Client: How can a nanobody grip a site where greasy side chains sit among charged groups and bare backbone? The target is a pyridoxamine 5'-phosphate oxidase family protein from an Acidimicrobiia bacterium.

Its sequence is: MEPITKAQCQRLLAEEPVGHLAVIADDEPYVTPISFVHMNDAVYLRTGPGRRLTALLAGGRCCIEVSRYSNEQGDWESVLVFGTAEVVEESGEEADAIGLLLVKYRNVFGSALAFSRPTPLAPQEVVVKVPIDEMSGRSSGAGFAPRTRPGRL

The starting nanobody is: QVQLVESGGGLVQAGDSLTLSCAASGRTSSIKIMGWFRQHPGKEREFVASIVWSDGSTYYADSVKGRFTISRDDVKNMVYLQMNSLKPEDTAVYYCAASDKYRSLRNSRSYDYWGQGTQVTVSS

A model of the two together, with the target as the first chain:
Amino acid sequence: MEPITKAQCQRLLAEEPVGHLAVIADDEPYVTPISFVHMNDAVYLRTGPGRRLTALLAGGRCCIEVSRYSNEQGDWESVLVFGTAEVVEESGEEADAIGLLLVKYRNVFGSALAFSRPTPLAPQEVVVKVPIDEMSGRSSGAGFAPRTRPGRL
Amino acid sequence: QVQLVESGGGLVQAGDSLTLSCAASGRTSSIKIMGWFRQHPGKEREFVASIVWSDGSTYYADSVKGRFTISRDDVKNMVYLQMNSLKPEDTAVYYCAASDKYRSLRNSRSYDYWGQGTQVTVSS
Repeated sequence: MEPITKAQCQRLLAEEPVGHLAVIADDEPYVTPISFVHMNDAVYLRTGPGRRLTALLAGGRCCIEVSRYSNEQGDWESVLVFGTAEVVEESGEEADAIGLLLVKYRNVFGSALAFSRPTPLAPQEVVVKVPIDEMSGRSSGAGFAPRTRPGRL
Repeated sequence: QVQLVESGGGLVQAGDSLTLSCAASGRTSSIKIMGWFRQHPGKEREFVASIVWSDGSTYYADSVKGRFTISRDDVKNMVYLQMNSLKPEDTAVYYCAASDKYRSLRNSRSYDYWGQGTQVTVSS
């Protein structure tokens, strides 16, 4: 198991369609899949009301995991991102995050790979920002070749 | 466009219980979060408890967890703070607060609407 560079971590965040967000809800770990984008040293996601949003609004440290695995080679890469979530209130920042989500997930085949719809923000939804205060990555050693087209996601 | 009125404060002895009430009126259908804050003499307002309106999820300050319970009545547009095992350190003016947006529950700046406050005094 080998550490990977910040650039390799950022590539994984840019290319992989599924992340997992860990929060503390009712004093217990609570993990859900997310659609997300990386922008401006932060990870952005959209979410509606529920246990996840309540945990994020209550504050506390959260963790986002992103990984990929090649069955043929047995190779893998993973990244952990830590931070404290904020609701995005500035309309320009909100619009930028939504726009990036729409672009990233427009080319993903099937809704099973996206955990939020590539649509305008619904009235009950908010955009959540997780500024990255700690990021680390690991690999099986060989790593993955960079992707040049998101459509293979 | 939301009006909040607290009631139920008073003088009690350490170990007693007290229930605060907050009546919301006006455009109450827009409320997303409500909470209780308190202000000790000479101090800034501090978070006590919050409730997310859509599903009733609750959050508490560590200093009151296990002793205080926030609850709601959707029909009457009421929020309650049941305070048990009261201590002299709980002496403060208690404020009800609300927001029509999902925001950080513990930050007083997240709340746009505030009541007038109700005094709670706990004697030893």

Consultant: Such a surface calls for both nonpolar packing and well-placed polar partners. All structures and outcomes here are computed, not measured. Numbering runs sequentially along each chain, without an antibody scheme.

Initially, the binder's CDR3 loop covers target Leu53, Leu57 and Val126, while CDR2 lies against helix residues Thr54 and Ala58. Each step mutates the best design so far and is judged against it.

Client: Is the variant with Tyr102 to His and Arg106 to Lys predicted to bind more strongly?

Consultant: No, it appears to bind far more weakly, with no reliable pose. In CDR3, Tyr102 lies against target Pro49, Leu53, Leu57 and Val126 and hydrogen-bonds to Gln124, while binder Arg106 bonds to the target's Ala58 backbone. The smaller, more polar histidine may cover that greasy patch poorly, though neither mutation is isolated.

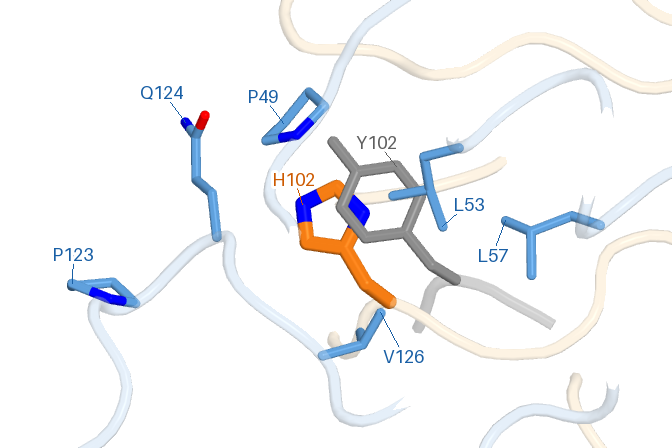
Tyr102 to His, old side chain gray and new orange, with target residues including Leu53, Leu57 and Gln124 in blue. These views use one predicted model apiece and draw its polar contacts as dashes; the text counts only contacts that most of the models share.

Client: Will the target be bound less tightly after Asp55 to Glu and Tyr102 to Ser?

Consultant: Yes, far less tightly by prediction, and no clear placement emerges. Asp55 in CDR2 only grazes target Gly50, Arg51 and Thr54, so losing the binder's aromatic ring at 102 seems the likelier cause.

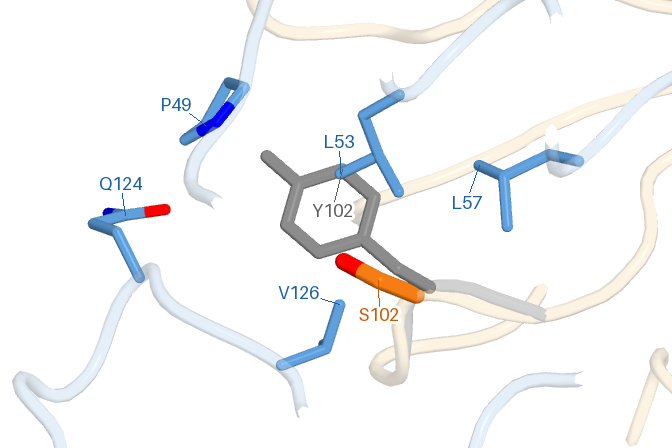
Tyr102 to Ser, overlaid on the earlier pose, near target Leu53, Leu57 and Val126.

Client: If we introduce Tyr59 to Arg, Arg103 to Thr, Ser104 to Gln and Leu105 to Ile, should we expect improvement?

Consultant: No, expect a steep decline, with the docking left uncertain. Binder Tyr59 rests on target Ala58, and binder Arg103 forms a salt bridge with target Glu89. Binder Leu105 meets target Leu57 through packing and a backbone-to-backbone hydrogen bond. Several contacts are at risk together, so blame cannot be assigned.

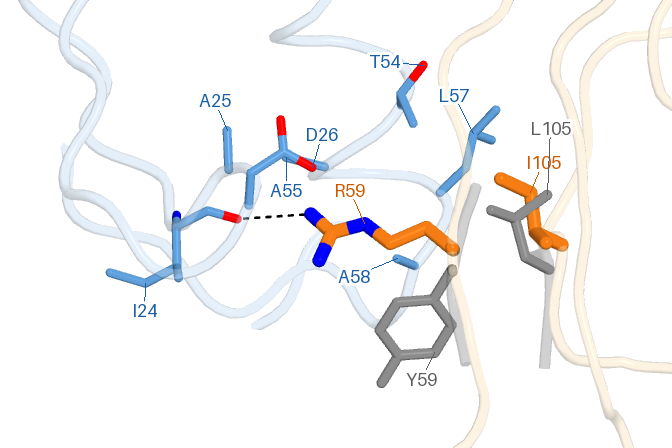
Tyr59 to Arg and Leu105 to Ile, near target Thr54, Leu57 and Ala58.

Client: Does Tyr59 to Arg with Tyr102 to Phe improve binding, or is it a liability?

Consultant: It's a severe predicted liability, without a dependable pose. Phenylalanine keeps the ring but lacks the hydroxyl for bonding to target Gln124, while arginine brings charge toward nonpolar target Ala58. Either could be responsible.

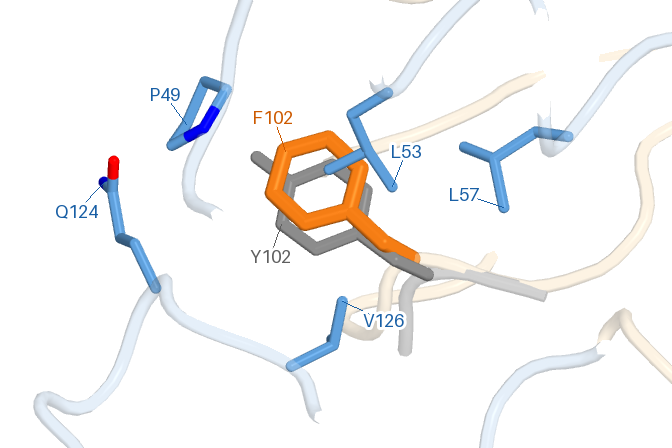
Tyr102 to Phe, near target Leu53, Leu57 and Gln124.

Client: Were the binder to carry Ser54 to Asn and Arg106 to Tyr, how would it fare?

Consultant: Likely worse than the best design so far. Asn54 in CDR2 gains packing against target Pro49, and binder Tyr106 leans on target Ala58 and Gly59. However, the hydrogen bond to the Ala58 backbone disappears, as does the salt bridge from framework Lys65 to target Asp27. The added packing apparently cannot repay those polar losses.

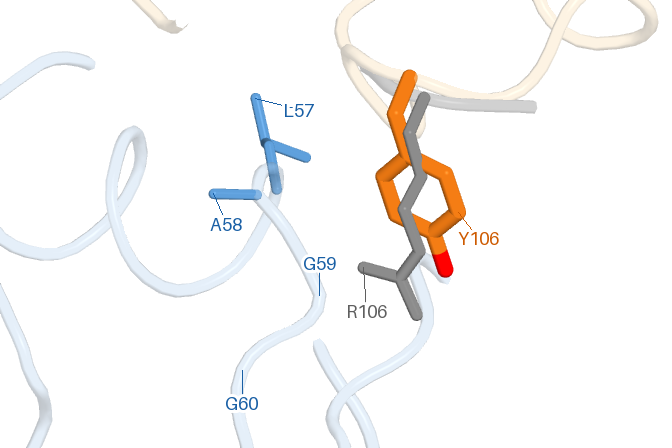
Arg106 to Tyr, beside target Ala58 and Gly59.

Client: Could Ser57 to Tyr, Arg106 to Lys and Asn107 to Asp weaken the interaction?

Consultant: Unlikely; they are predicted to strengthen it, and all are carried forward. In CDR2, Ser57 contacts only target Thr54, whereas tyrosine also reaches Gly50 and Arg51. That wider coverage may outweigh binder Lys106 giving up the bond to target Ala58. Binder position 107 makes no lasting contact before or after.

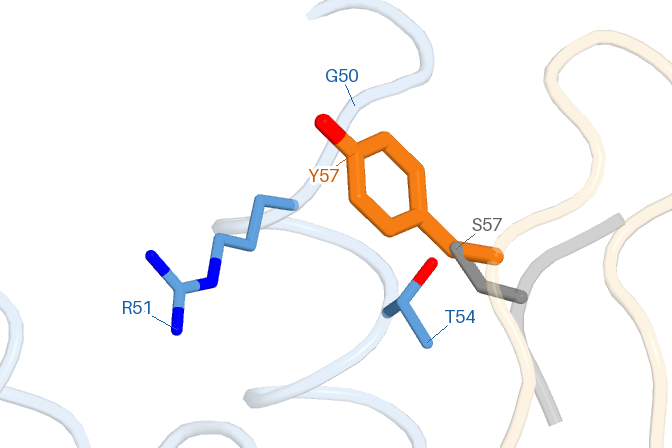
Ser57 to Tyr, beside target Gly50, Arg51 and Thr54.

Client: Is the variant with Ser54 to Ala and Tyr57 to Asp predicted to bind more strongly?

Consultant: Yes, it appears to, and both mutations stay. Binder Ala54 keeps contact with target Pro49 and adds Gln124, while binder Asp57 trades the ring's reach for a hydrogen bond to target Thr54. Elsewhere, binder Asp55 settles against target Pro49, and binder Lys106 bonds to the target's Ala58 backbone. Smaller side chains may let the loops seat better.

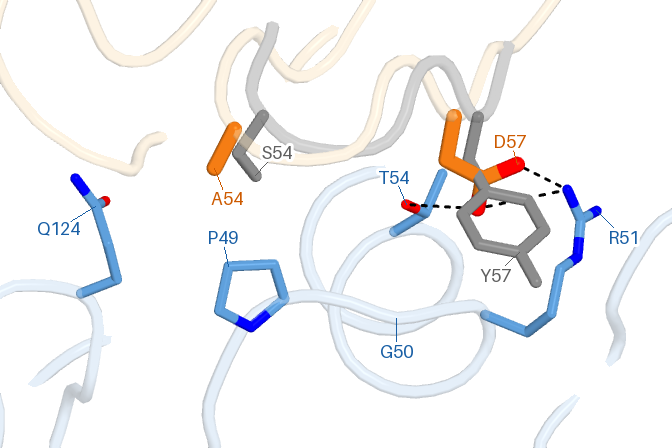
Tyr57 to Asp and Ser54 to Ala, near target Pro49, Thr54 and Gln124.

Client: Will the target be bound less tightly after Asp57 to Tyr, Tyr59 to Trp and Arg103 to Pro?

Consultant: Yes, much less tightly in the model. Binder Tyr57 hydrogen-bonds to target Asp26 and Arg51, and binder Trp59 spreads over target Ala25, Thr54, Ala55 and Ala58. Yet the salt bridge to target Glu89 and the hydrogen bonds to Thr54 and Ala58 vanish. Proline may also distort CDR3 by restricting its backbone.

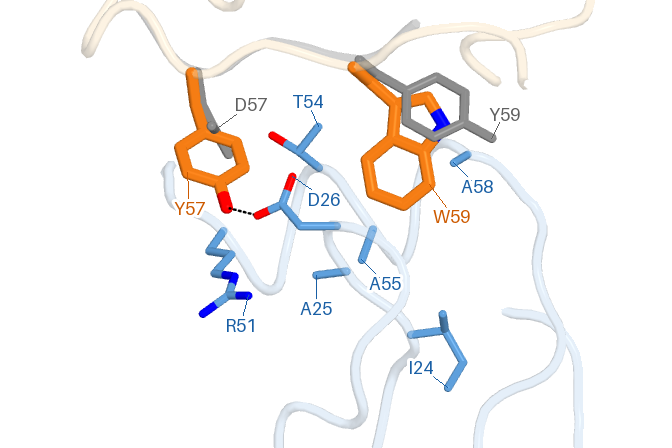
Asp57 to Tyr and Tyr59 to Trp, near target Asp26, Arg51 and Ala58.

Client: With Asp57 to Glu, Tyr59 to Trp and Ser104 to Asp, should we expect improvement?

Consultant: No, expect a large decline. The longer Glu57 touches target Arg51 and Thr54 but loses aspartate's hydrogen bond. Binder Trp59 again reaches target Ala25 and Ala55, while binder Asp104 only skims the surface. Tryptophan has now accompanied a decline twice, suggesting that its extra contact need not mean a better fit.

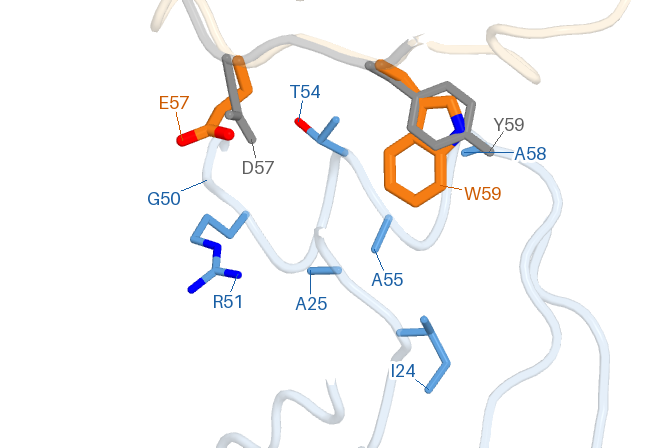
Tyr59 to Trp and Asp57 to Glu, near target Ala25, Arg51 and Thr54.

Client: Do Lys32 to Val, Thr58 to Val, Lys101 to Tyr and Arg103 to Lys improve binding, or are they a liability?

Consultant: They're a major predicted liability, leaving the pose unresolved. Valine cannot replace the hydrogen bond from Lys32 in CDR1 to target Gln124. Lysine at 103 keeps the charge but may not match arginine's reach toward target Glu89. Binder Thr58 and Lys101 have little contact to lose.

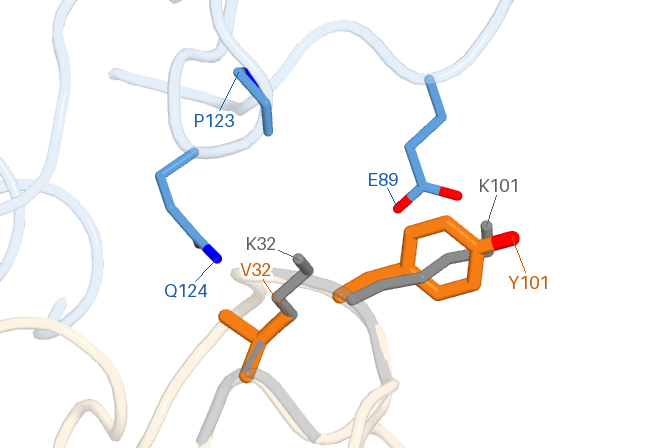
Lys32 to Val and Lys101 to Tyr, overlaid on the earlier pose, near target Glu89 and Gln124.

Client: How would the binder fare with Asp55 to Glu, Arg103 to Gln and Leu105 to Phe?

Consultant: Likely far worse, with no convincing placement. Binder Asp55 now hydrogen-bonds to the target's Gly50 backbone, which a longer side chain might overshoot. Neutral glutamine cannot form the salt bridge to target Glu89, and phenylalanine may crowd target Leu57.

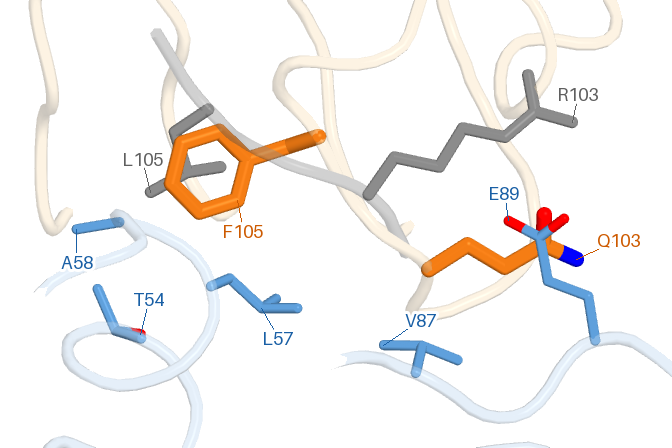
Leu105 to Phe and Arg103 to Gln, near target Leu57 and Glu89.

Client: Could Asp55 to Trp, Thr58 to Gln, Tyr102 to Val and Leu105 to Glu weaken the interaction?

Consultant: Yes, they are expected to weaken it greatly, and no trustworthy pose remains. Binder Tyr102 and Leu105 both cover target Leu57. Shrinking one and charging the other plausibly dismantles that nonpolar contact, although the bulky tryptophan could contribute.

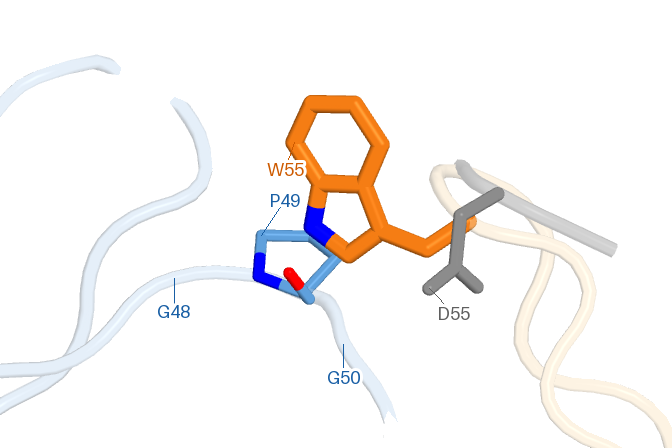
Asp55 to Trp, overlaid on the earlier pose, beside target Pro49 and Gly50.

Client: Is the variant with Asp55 to Ser, Thr58 to Gln, Ser104 to Tyr and Lys106 to His predicted to bind more strongly?

Consultant: Yes, it appears to, and it becomes the best design so far. Where Ser104 in CDR3 merely brushes target Leu57, tyrosine lies against Leu57, Gly59 and Ala85 and hydrogen-bonds to the Ala85 backbone. That may explain the gain, though the mutation is not isolated. Binder His106 preserves the bond to target Ala58, and binder Gln58 stays peripheral. Binder Ser55 still touches target Pro49 but drops the Gly50 bond.

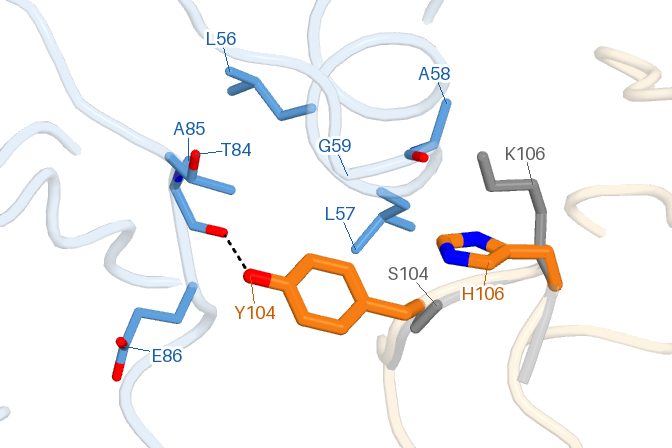
Ser104 to Tyr and Lys106 to His, near target Leu57, Ala58, Gly59 and Ala85.

Client: Will the target be bound less tightly after Tyr102 to Trp, Arg103 to Ile and His106 to Tyr?

Consultant: Yes, predicted binding falls sharply, and the placement is doubtful. The replaced residues supply polar links to target Gln124, Glu89 and Ala58, respectively. Greasier side chains apparently do not compensate, and tryptophan may be too large for tyrosine's place.

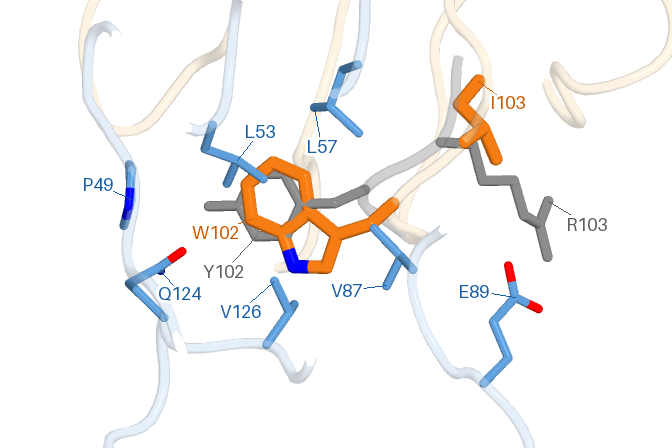
Tyr102 to Trp and Arg103 to Ile, overlaid on the earlier pose, near target Leu53, Glu89 and Gln124.

Client: If we introduce Ser55 to Ile, Tyr59 to Ser, Arg103 to Asn and Tyr104 to Ala, should the binder improve?

Consultant: No, expect a marked decline and no settled pose. The binder loses the rings that cover target Ala58 and Ala85, along with the charge facing Glu89. Those losses seem sufficient, whatever isoleucine does beside target Pro49.

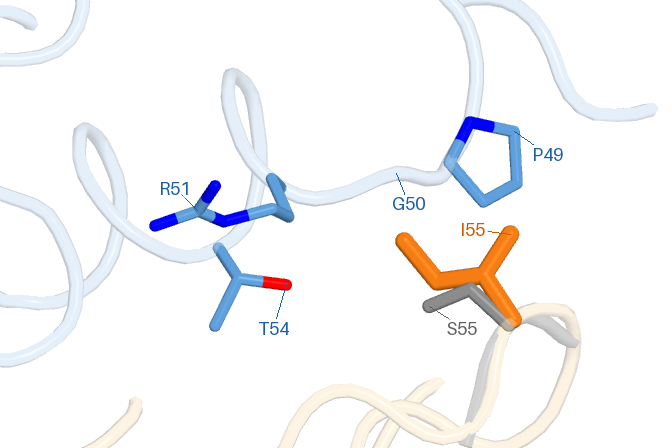
Ser55 to Ile, overlaid on the earlier pose, near target Pro49 and Gly50.

Client: Does Gln58 to Lys with Leu105 to Tyr improve binding, or is it a liability?

Consultant: It's a serious predicted liability, with no credible docking. Binder Gln58 hardly meets target Thr54, so suspicion falls on the Leu105 mutation. A rigid ring there might push the binder's backbone away from its hydrogen-bond partner, target Leu57.

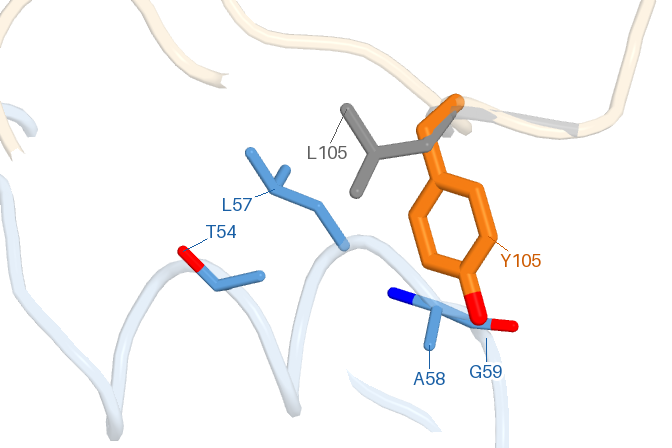
Leu105 to Tyr, near target Thr54, Leu57 and Ala58.

Client: Were the binder to carry Ala54 to Asn, Tyr59 to Trp, Arg103 to Lys and Leu105 to Asp, how would it fare?

Consultant: Likely much worse, and its position is uncertain. Aspartate would put a charge against target Leu57, where shedding water is costly. The other mutations alter contacts with target Pro49, Ala58 and Glu89, so the cause may be shared.

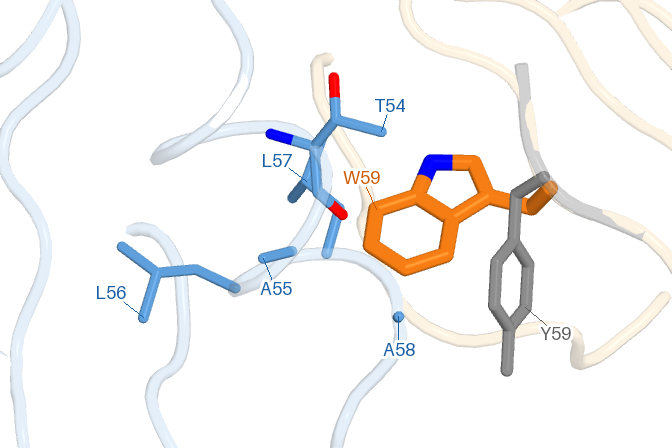
Tyr59 to Trp, overlaid on the earlier pose, near target Thr54, Ala55 and Ala58.

Client: Could Val52 to Thr, Ala54 to Ser, Tyr102 to Asn and Tyr104 to Val weaken the interaction?

Consultant: Yes, substantial weakening is predicted, without a well-defined pose. Both CDR3 rings against target Leu57 go, along with their hydroxyls, which probably matters most. The CDR2 mutations also add polarity where the binder meets target Thr54 and Pro49.

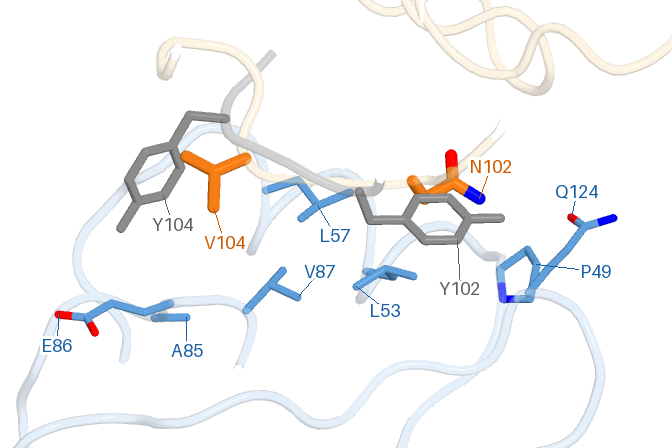
Tyr102 to Asn and Tyr104 to Val, near target Leu57, Ala85 and Gln124.

Client: Which design comes out best overall?

Consultant: The design from step 13: QVQLVESGGGLVQAGDSLTLSCAASGRTSSIKIMGWFRQHPGKEREFVASIVWASGDQYYADSVKGRFTISRDDVKNMVYLQMNSLKPEDTAVYYCAASDKYRYLHDSRSYDYWGQGTQVTVSS

It carries Ser54 to Ala, Asp55 to Ser, Ser57 to Asp, Thr58 to Gln, Ser104 to Tyr, Arg106 to His and Asn107 to Asp. It is predicted to bind far better than the start, with a confidently modelled interface.

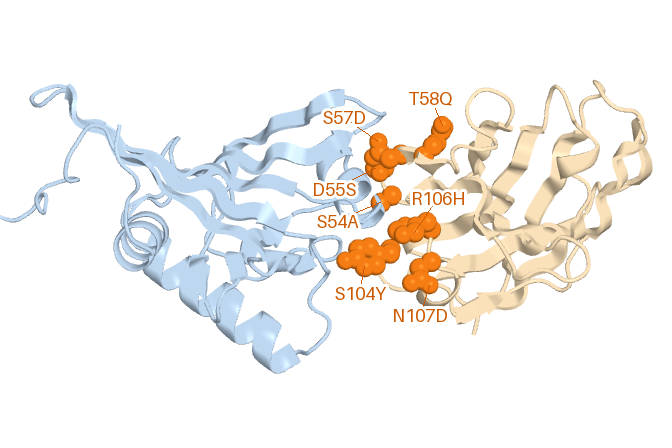
The final complex, target pale blue and binder pale orange, with side chains that differ from the start as orange spheres.

Client: What does this target want from a binder?

Consultant: The predictions favor a CDR3 that surrounds target Leu57 with residues that both pack and hydrogen-bond. That means tyrosine at 102 reaching target Gln124, tyrosine at 104 reaching the target's Ala85 backbone, and leucine at 105 pairing backbones with Leu57. They also favor arginine at 103 opposite target Glu89, framework Lys65 opposite target Asp27, and a residue at 106 that can bond to the target's Ala58 backbone.

In CDR2, they favor valine at 52 and aspartate at 57 against target Thr54, small residues at 54 and 55 beside target Pro49, and tyrosine at 59 on target Ala58.

They disfavor replacing binder Tyr59, Tyr102, Arg103 or Leu105, even with similar residues, and trading polar links for sheer bulk. Because the mutations always come in groups, each single-position preference remains an inference.